The target is NADH-flavin reductase from Corynebacterium callunae.

Target sequence: MAVVRDGAKARDLFGEDAVIIEKDALELASTDLAGLEVVVNAFSTSPDTAEKHIELSRNLVAAASANTRLVFILGAGSLTNPETGRPFVEVLRELPDAAAWINIPEQQFKQLEYLRTVDDVQWVGVSPQAQYPAEGPATTPQLGTDSLLLAADGQSHTTAGTMAIAIVDEIENPQHRNTRFTVSDA

Starting nanobody, numbered sequentially along the chain: QVQLVESGGGLVQPGGSLRLSCAASGILLSFFYYGWYRQAPGKQRELVARSLGPSLITYADSVKGRFTISRDNDKSTVYLQMNSLKPEDTAVYYCNIELSDGFGGYYYESWGQGTQVTVSS

Predicted structure:
Amino acid sequence: MAVVRDGAKARDLFGEDAVIIEKDALELASTDLAGLEVVVNAFSTSPDTAEKHIELSRNLVAAASANTRLVFILGAGSLTNPETGRPFVEVLRELPDAAAWINIPEQQFKQLEYLRTVDDVQWVGVSPQAQYPAEGPATTPQLGTDSLLLAADGQSHTTAGTMAIAIVDEIENPQHRNTRFTVSDA
Amino acid sequence: QVQLVESGGGLVQPGGSLRLSCAASGILLSFFYYGWYRQAPGKQRELVARSLGPSLITYADSVKGRFTISRDNDKSTVYLQMNSLKPEDTAVYYCNIELSDGFGGYYYESWGQGTQVTVSS
């Protein structure tokens, strides 16, 4: 397993055991991915550079061999809010001061829209729920498809530990192909 | 638009109890962390209790075992049950909500106007 990173996300999710490719996302080539069975995109951006989510996804798709599976850690903004039938990013967009950060969930939504057009490379997207804390207990992942979920406590959250368990489970026993699924804490 | 309105404060004798309420409008509480903070005269605002849900609650050491945070999503209300009150609990108490991608994706918080709690004989 190799993890492509630009930021701290990969170390928070997987610790020091992951193989990290520390290269500019726009400079990845097929030789950088050669022989890799699974590549995890744990890329993070600032609001000003959030368009890199799509650019990196294009580069990974172009560089991956037919036998490489790409795993994309996505945001929650593209999940459907079951109360309205509309994307969660619409809730985020209406929050005060959203202009400072909204480009990140917006670009991650466009990233998913791009990935959904990709047929010739194996990929899977994994989205957390509305609250995505770095701390807190890992729980048994509860899986969904495209909607916000509530954990047993009636709250929408996914800890970093629960997210990591779900990603490892999917890598070891693939249940999803060329689609996005979501993960909730138990 | 998001609004948080605290109530339930007042004057109470040492050893007494109060229950604070925070009515939230314009949001679904199930998406948010919720908490109580307090600010005594001349001091910085400090955390009292913060929760994502029953299994993820933080209390300040000074209130552990005496205060309990809870919520009712159907009523969009957050509560703070305060027992065994002491004079040092005297402060303005503020309700807070927070929504975040803890990896830098999005961040929002909102505060109520505050409710005064005074503990004196």
């Amino acid at each position: 397993m190799a993890v492509v990173r630009d930021g701290a996300k990969a170390r928070d999710l997987f610790g020091e055991d992951a193989v990290i490719i520390e290269k500019d996302a726009l400079e990845l080539a097929s030789t950088d991915l050669a022989g890799l069975e699974v590549v995890v995109n744990a890329f993070s951006t600032s609001p000003d550079t959030a368009e890199k989510h799509i650019e990196l996804s294009r580069n990974l798709v172009a560089a991956a061999s037919a036998n490489t599976r790409l795993v994309f850690i996505l945001g929650a903004g593209s999940l459907t809010n079951p109360e309205t039938g509309r994307p969660f990013v619409e809730v985020l967009r209406e929050l005060p001061d959203a202009a400072a950060w909204i480009n990140i969930p917006e670009q991650q939504f466009k990233q998913l829209e791009y990935l959904r057009t990709v047929d010739d490379v194996q990929w899977v997207g994994v989205s957390p729920q509305a609250q995505y804390p770095a701390e807190g207990p890992a729980t048994t992942p509860q899986l969904g498809t495209d909607s916000l979920l509530l954990a047993a406590d009636g709250q929408s959250h996914t800890t970093a530990g629960t997210m990591a368990i779900a990603i490892v489970d999917e890598i070891e026993n693939p249940q999803h192909r060329n689609t996005r699924f979501t993960v909730s804490d138990a | 638009q998001v609004q948080l309105v605290e109530s339930g404060g007042g004057l109470v004798q040492p050893g007494g109890s109060l229950r604070l309420s925070c009515a939230a409008s314009g949001i679904l509480l199930s998406f948010f962390y919720y908490g109580w903070y307090r600010q005594a005269p001349g001091k910085q605002r400090e955390l009292v209790a913060r929760s994502l849900g029953p299994s993820l609650i933080t209390y300040a050491d000074s209130v552990k075992g005496r205060f309990t945070i809870s919520r009712d999503n159907d009523k969009s209300t957050v509560y703070l049950q305060m027992n065994s009150l002491k004079p040092e609990d005297t402060a303005v108490y503020y309700c807070n909500i927070e929504l975040s991608d803890g990896f830098g994706g999005y961040y929002y918080e909102s505060w109520g106007q505050g409710t005064q709690v005074t503990v004196s004989s």

All structures and binding effects here are computed predictions, not measurements, and only experiments could confirm them.

## Round 1: S100E

Problem: What does S100E in the binder's CDR3 do to the starting design, the first incumbent?

Solution: Predicted binding is unchanged, so the incumbent stays. Serine and glutamate both hydrogen-bond to target Q131 and Y132 through their backbone, which probably explains why the side chain matters little.

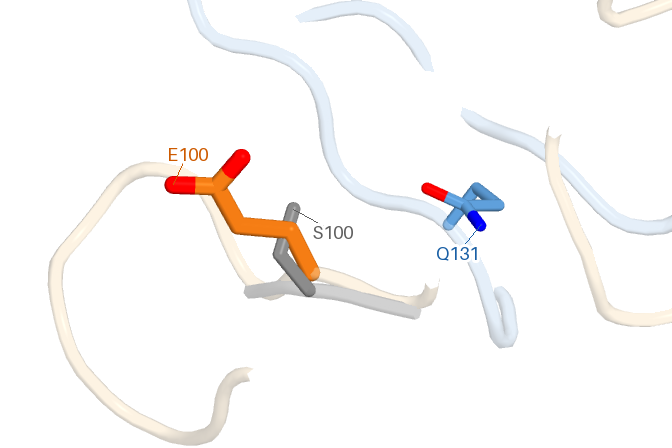
S100E beside target Q131, with the old side chain gray, the new one orange and the target blue. Dashes in these pictures mark polar contacts in a single prediction; some don't hold up in repeat predictions, and the text doesn't count them.

## Round 2: S55H and G105R

Problem: How does the binder fare with S55H in CDR2 and G105R in CDR3?

Solution: It underperforms in silico and is dropped. H55 only grazes target P137. Unlike the lightly touching glycine, R105 packs against target S44 and I104, but it brings positive charge near target K9. Repulsion or crowding may contribute, and binder S100 loses its bond to target Q131.

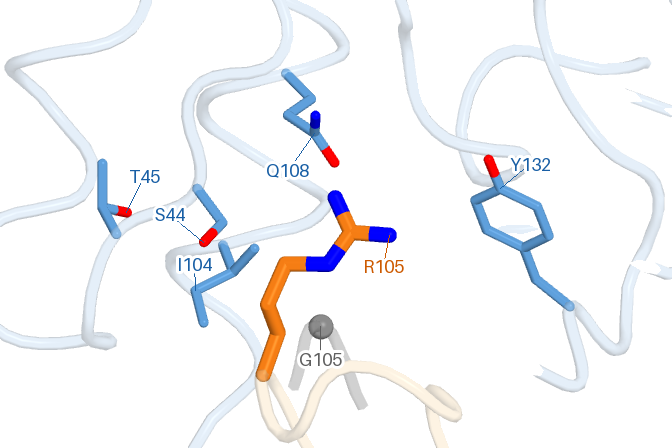
G105R among target S44, T45, I104, Q108 and Y132.

## Round 3: S100E, G102S and G104A

Problem: What happens when CDR3 takes S100E, G102S and G104A together?

Solution: The modelled interface improves, and all three mutations enter the incumbent. S102 keeps glycine's backbone pairing with target Y132, adds hydrogen bonds to the backbone of target Y132 and A134, and packs on A134. A104 makes only light contacts. Since S100E alone is neutral, the serine hydroxyl is a plausible source of the gain, though it is not tested separately.

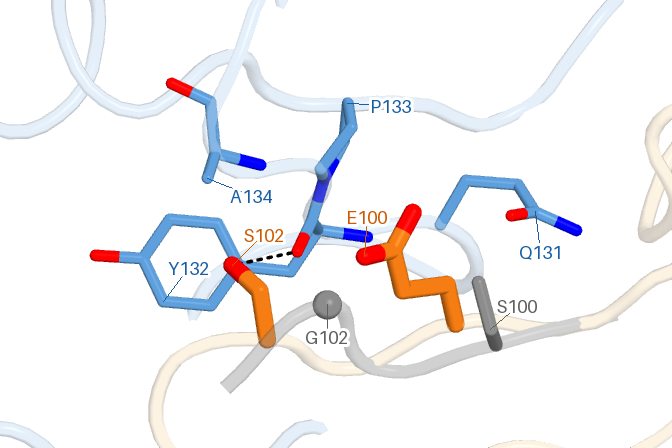
S100E and G102S along target Q131, Y132, P133 and A134.

## Round 4: S55Y and L56K

Problem: What is the effect of S55Y and L56K in CDR2?

Solution: Predicted binding holds level, and neither is kept. Where serine merely brushes target P137, the tyrosine ring lies against target G136, P137 and T159. Neither leucine nor lysine at binder position 56 makes steady contact. Extra packing here brings no evident benefit.

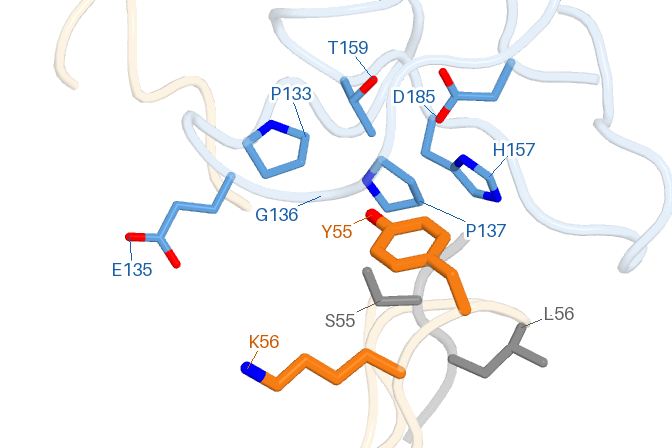
S55Y and L56K near target G136, P137, H157 and T159.

## Round 5: F103L, A104M and Y106E

Problem: How does CDR3 respond to F103L, A104M and Y106E?

Solution: Predicted binding is reduced, and the incumbent stands. L103 still packs on target A42, I73 and Y132 but loses a backbone bond to K9, while M104 settles against target S44 and I104. Binder Y106 covers target L92, W101, I104 and P105, whereas E106 has no steady contact. Trading a ring for a charge on that hydrophobic patch is a likely cost.

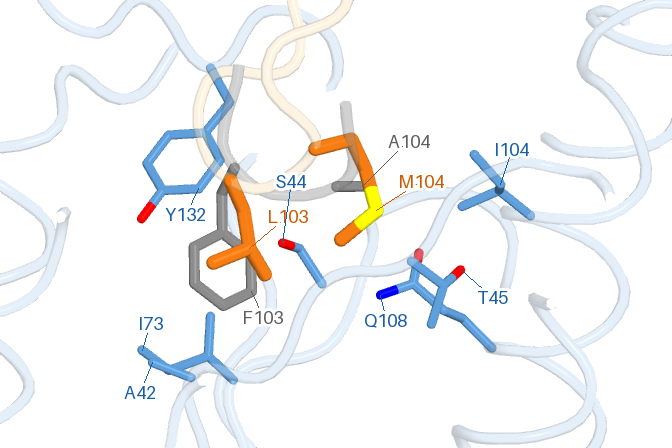
F103L and A104M near target A42, S44, I73, I104 and Y132.

## Round 6: F31Y and D101E

Problem: What follows from F31Y in CDR1 with D101E in CDR3?

Solution: The pair is predicted to diminish binding and is discarded. Y31 retains most of phenylalanine's packing, including target F88, A130 and L148, and gains a hydrogen bond to target N81. E101 rests on target Y132 as aspartate does. These contacts do not explain the decline, although binder F103 loses its packing on target I73.

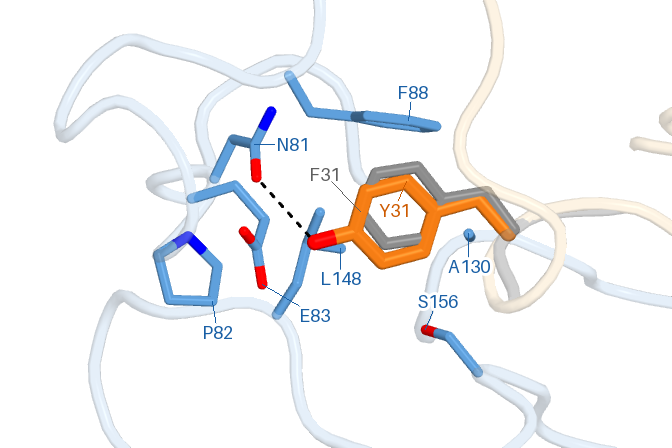
F31Y among target N81, F88, A130, L148 and S156.

## Round 7: L29H, Y34D and A104F

Problem: What do L29H and Y34D in CDR1 do alongside A104F in CDR3?

Solution: The modelled interface deteriorates sharply, so none is carried forward. Binder L29's backbone bond and Y34's faint contact with target Q155 vanish, as do bonds from binder framework residues R71 and N73 to target D153 and G154. F104 reaches much further than alanine, to target H53, I73, L74 and G75. Its bulk may displace the binder, but the CDR1 changes could equally be responsible.

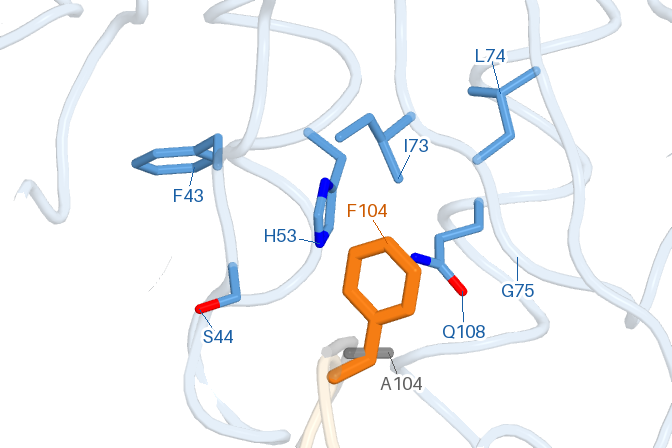
A104F among target S44, H53, I73, L74, G75 and Q108.

## Round 8: Y34L

Problem: What does Y34L in CDR1 do alone?

Solution: This variant is predicted to bind worse and is set aside. Tyrosine hardly touches target Q155, and leucine makes no steady contact. Yet binder L29 and F32 lose their backbone bonds to Q155, and binder N73 its bond to target G154. The tyrosine may therefore support the loop's shape.

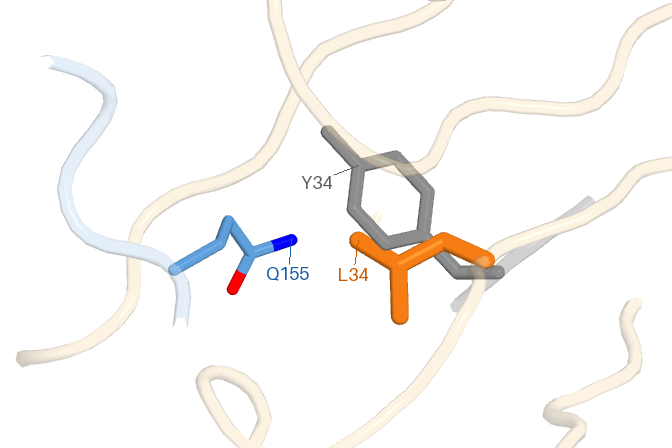
Y34L near target Q155.

## Round 9: P54A

Problem: How does P54A in CDR2 compare with the incumbent?

Solution: It outperforms in silico and becomes the incumbent. Proline packs on target H157, while alanine only skims target D153, so added contact does not explain the gain. Removing the proline ring frees a backbone NH and relaxes the loop, which may let it sit more comfortably.

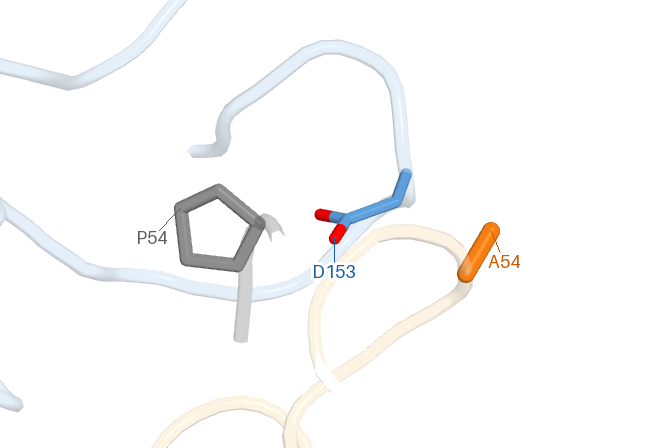
P54A near target D153, with the old binder laid onto the new pose.

## Round 10: F31Y and L52V

Problem: What comes of pairing F31Y in CDR1 with L52V in CDR2?

Solution: The variant ties in silico, leaving the incumbent in place. Y31 keeps the ring's packing and again hydrogen-bonds to target N81. The shorter V52 gives up leucine's packing on target Q131 and just reaches H157. The effects may be small, or they may cancel.

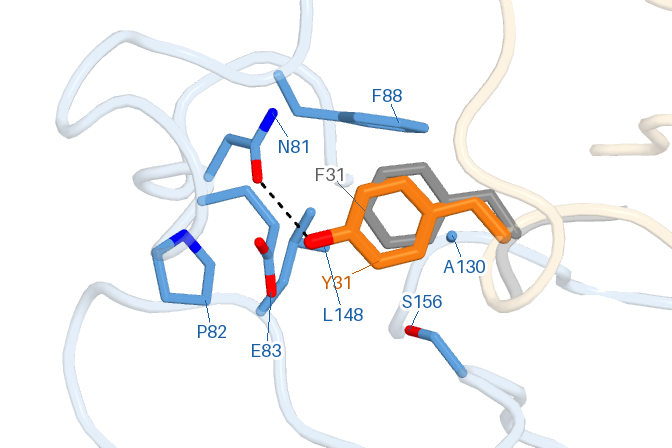
F31Y beside target N81, F88, A130, L148 and S156.

## Round 11: L29N, Y33H and F103V

Problem: How do L29N and Y33H in CDR1 combine with F103V in CDR3?

Solution: Predicted binding is greatly reduced, and the set is rejected. Binder positions 29, 30 and 32 all lose backbone bonds to target Q155. H33 gains a hydrogen bond to target Q131 but loses tyrosine's packing on P133. V103 keeps target Y132 and bonds to S44, yet no longer packs on A42 or I73. Both loops seem to lose their grip, so no single mutation can be blamed.

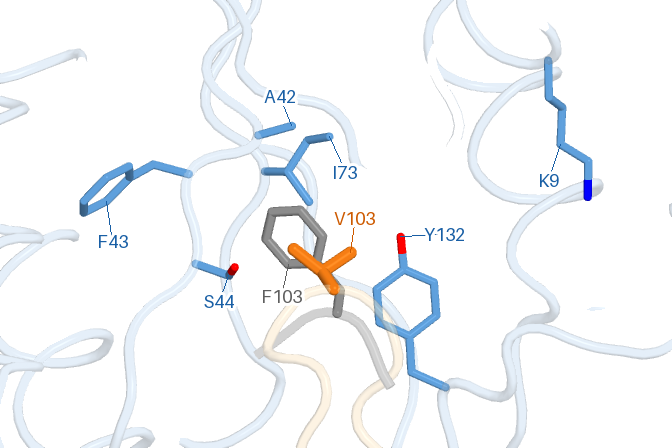
F103V among target K9, A42, S44, I73 and Y132.

## Round 12: F31Y and E98V

Problem: What happens with F31Y in CDR1 and E98V in CDR3?

Solution: The modelled interface is about as good as before, and the incumbent remains. Y31 repeats its bond to target N81, again with no net gain. V98 preserves glutamate's backbone bond to target Q131, suggesting that the charge is dispensable. Elsewhere, binder R50 gains a salt bridge to target E135, while binder Y106 loses target L92.

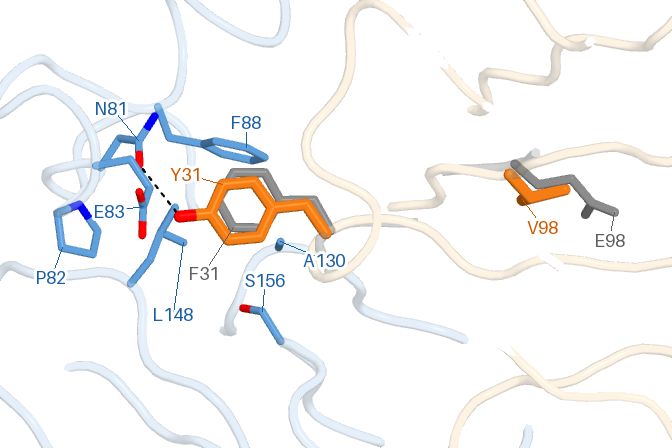
F31Y and E98V, shown with target N81, F88, A130 and L148.

## Round 13: L28D

Problem: What is the effect of L28D in CDR1?

Solution: Predicted binding is essentially unchanged, and leucine stays. Leucine packs on target E83, which aspartate scarcely touches, as might be expected of two acids. The salt bridge between binder R50 and target E135 reappears and may offset that loss.

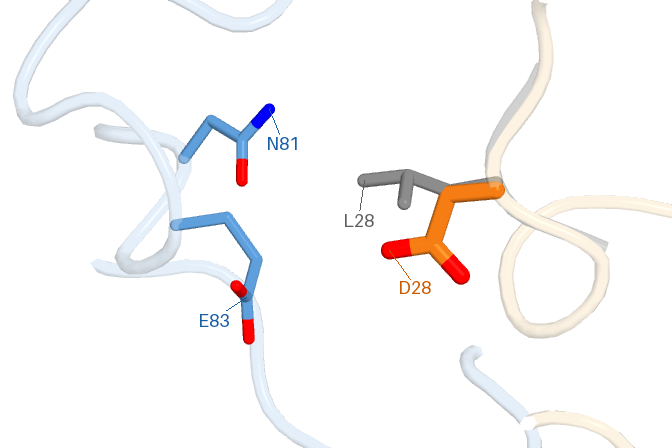
L28D near target N81 and E83.

## Round 14: F31S and F103L

Problem: How does the binder fare with F31S in CDR1 and F103L in CDR3?

Solution: It is predicted to bind worse, so both phenylalanines remain. S31 still touches target F88 and keeps the backbone bond to Q131, but gives up packing on N81, A130, L148 and S156. L103 retains its packing and again loses the bond to target K9. The missing ring at binder position 31 is the likelier cause, though it is not isolated.

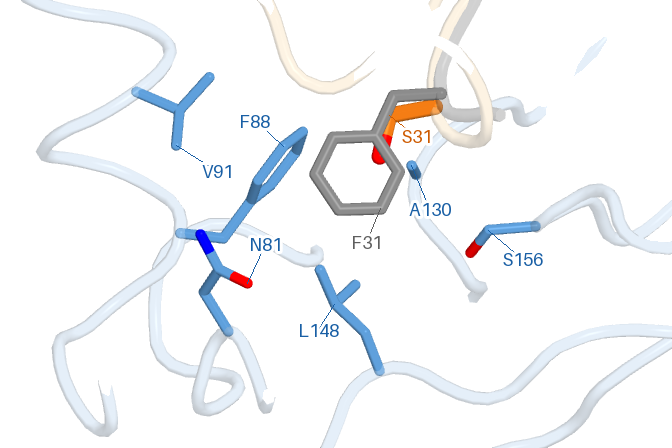
F31S among target N81, F88, V91, A130, L148 and S156.

## Round 15: G105I

Problem: What does G105I do in CDR3?

Solution: The modelled interface deteriorates, and glycine is retained. Glycine grazes target I104, and isoleucine adds only a faint touch on target S44, while neighbouring binder Y106 loses target L92. Together with the arginine variant, this suggests that the loop needs glycine's small size or backbone freedom.

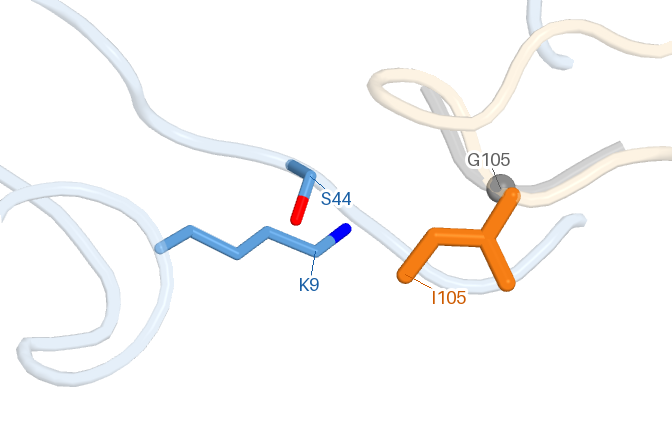
G105I near target K9 and S44.

## Round 16: L28I and S30A

Problem: What results from L28I and S30A in CDR1?

Solution: The pair is predicted to boost binding and joins the incumbent. I28 packs on target E83 as leucine does. A30 loses serine's packing on target Q155 but keeps the backbone bonds to Q155 and S156. In CDR2, binder L56 now packs on target G136, H157 and T159, hinting at a subtle shift in seating that the local contacts do not explain.

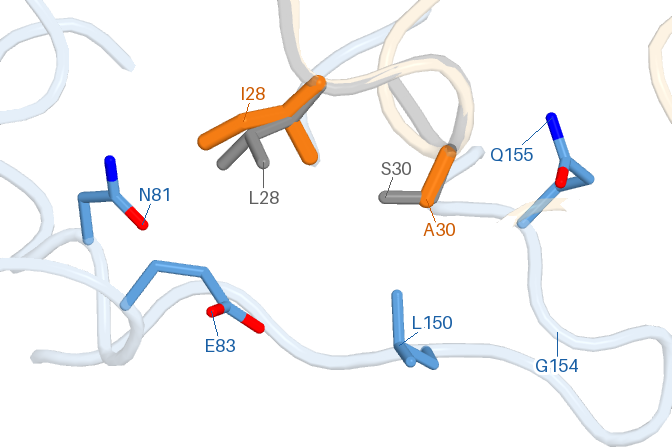
L28I and S30A near target N81, E83, L150, G154 and Q155.

## Round 17: A30S

Problem: What happens when A30S restores the serine in CDR1?

Solution: Predicted binding is unchanged, so alanine stays. The backbone bonds persist and serine again packs on target Q155, while binder L56 loses target G136 and T159. Because this variant still carries I28, the previous gain probably owes more to L28I than to S30A.

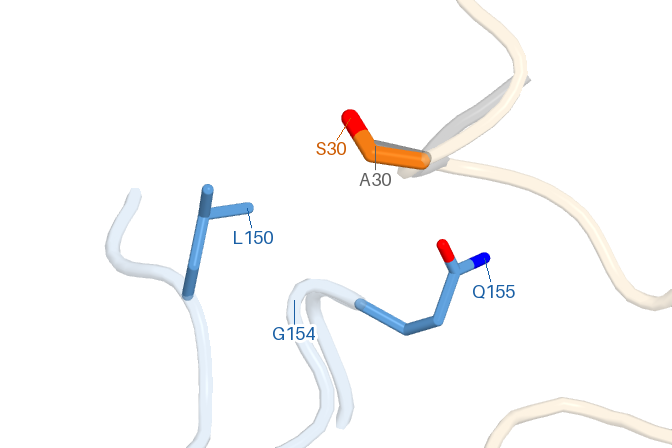
A30S beside target L150, G154 and Q155.

## What the predictions favor

The best design comes from round 16 and carries L28I, S30A, P54A, S100E, G102S and G104A. It is predicted to bind far better than the start, with a confidently modelled interface.

Final sequence: QVQLVESGGGLVQPGGSLRLSCAASGIILAFFYYGWYRQAPGKQRELVARSLGASLITYADSVKGRFTISRDNDKSTVYLQMNSLKPEDTAVYYCNIELEDSFAGYYYESWGQGTQVTVSS

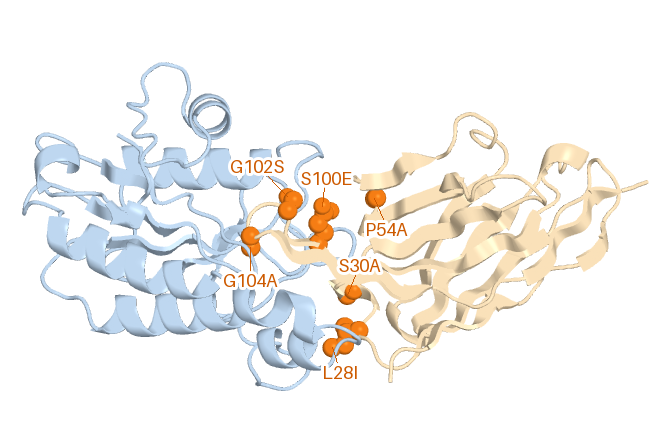
The final complex, with the target pale blue, the binder pale orange and the changed side chains as orange spheres.

The predictions favor a binder that hydrogen-bonds along two stretches of target loop. Target Q131 to A134 takes bonds from binder positions 31, 98, 100 and 102. Side chains can vary at 98 and 100, while a small serine appears to suit 102. Target D153 to S156 is held by the backbone of binder positions 29, 30, 32, 52 and 54 and by the polar framework residues R71 and N73.

Aromatic rings appear to suit the hydrophobic patches: binder F31 on target F88, A130 and L148, binder F103 on target A42, I73 and Y132, and binder Y106 on target L92, W101, I104 and P105. The predictions also favor isoleucine at binder position 28, tyrosine at 34, alanine over proline at 54, and glycine at 105.

They argue against bulk at binder position 105 and, less certainly because those mutations come in groups, against bulk at 104, smaller side chains at 31 and 103, polar ones at 29 and an acid at 106. Above all, they favor preserving the bonds around target Q155, a region disrupted in both of the largest predicted losses.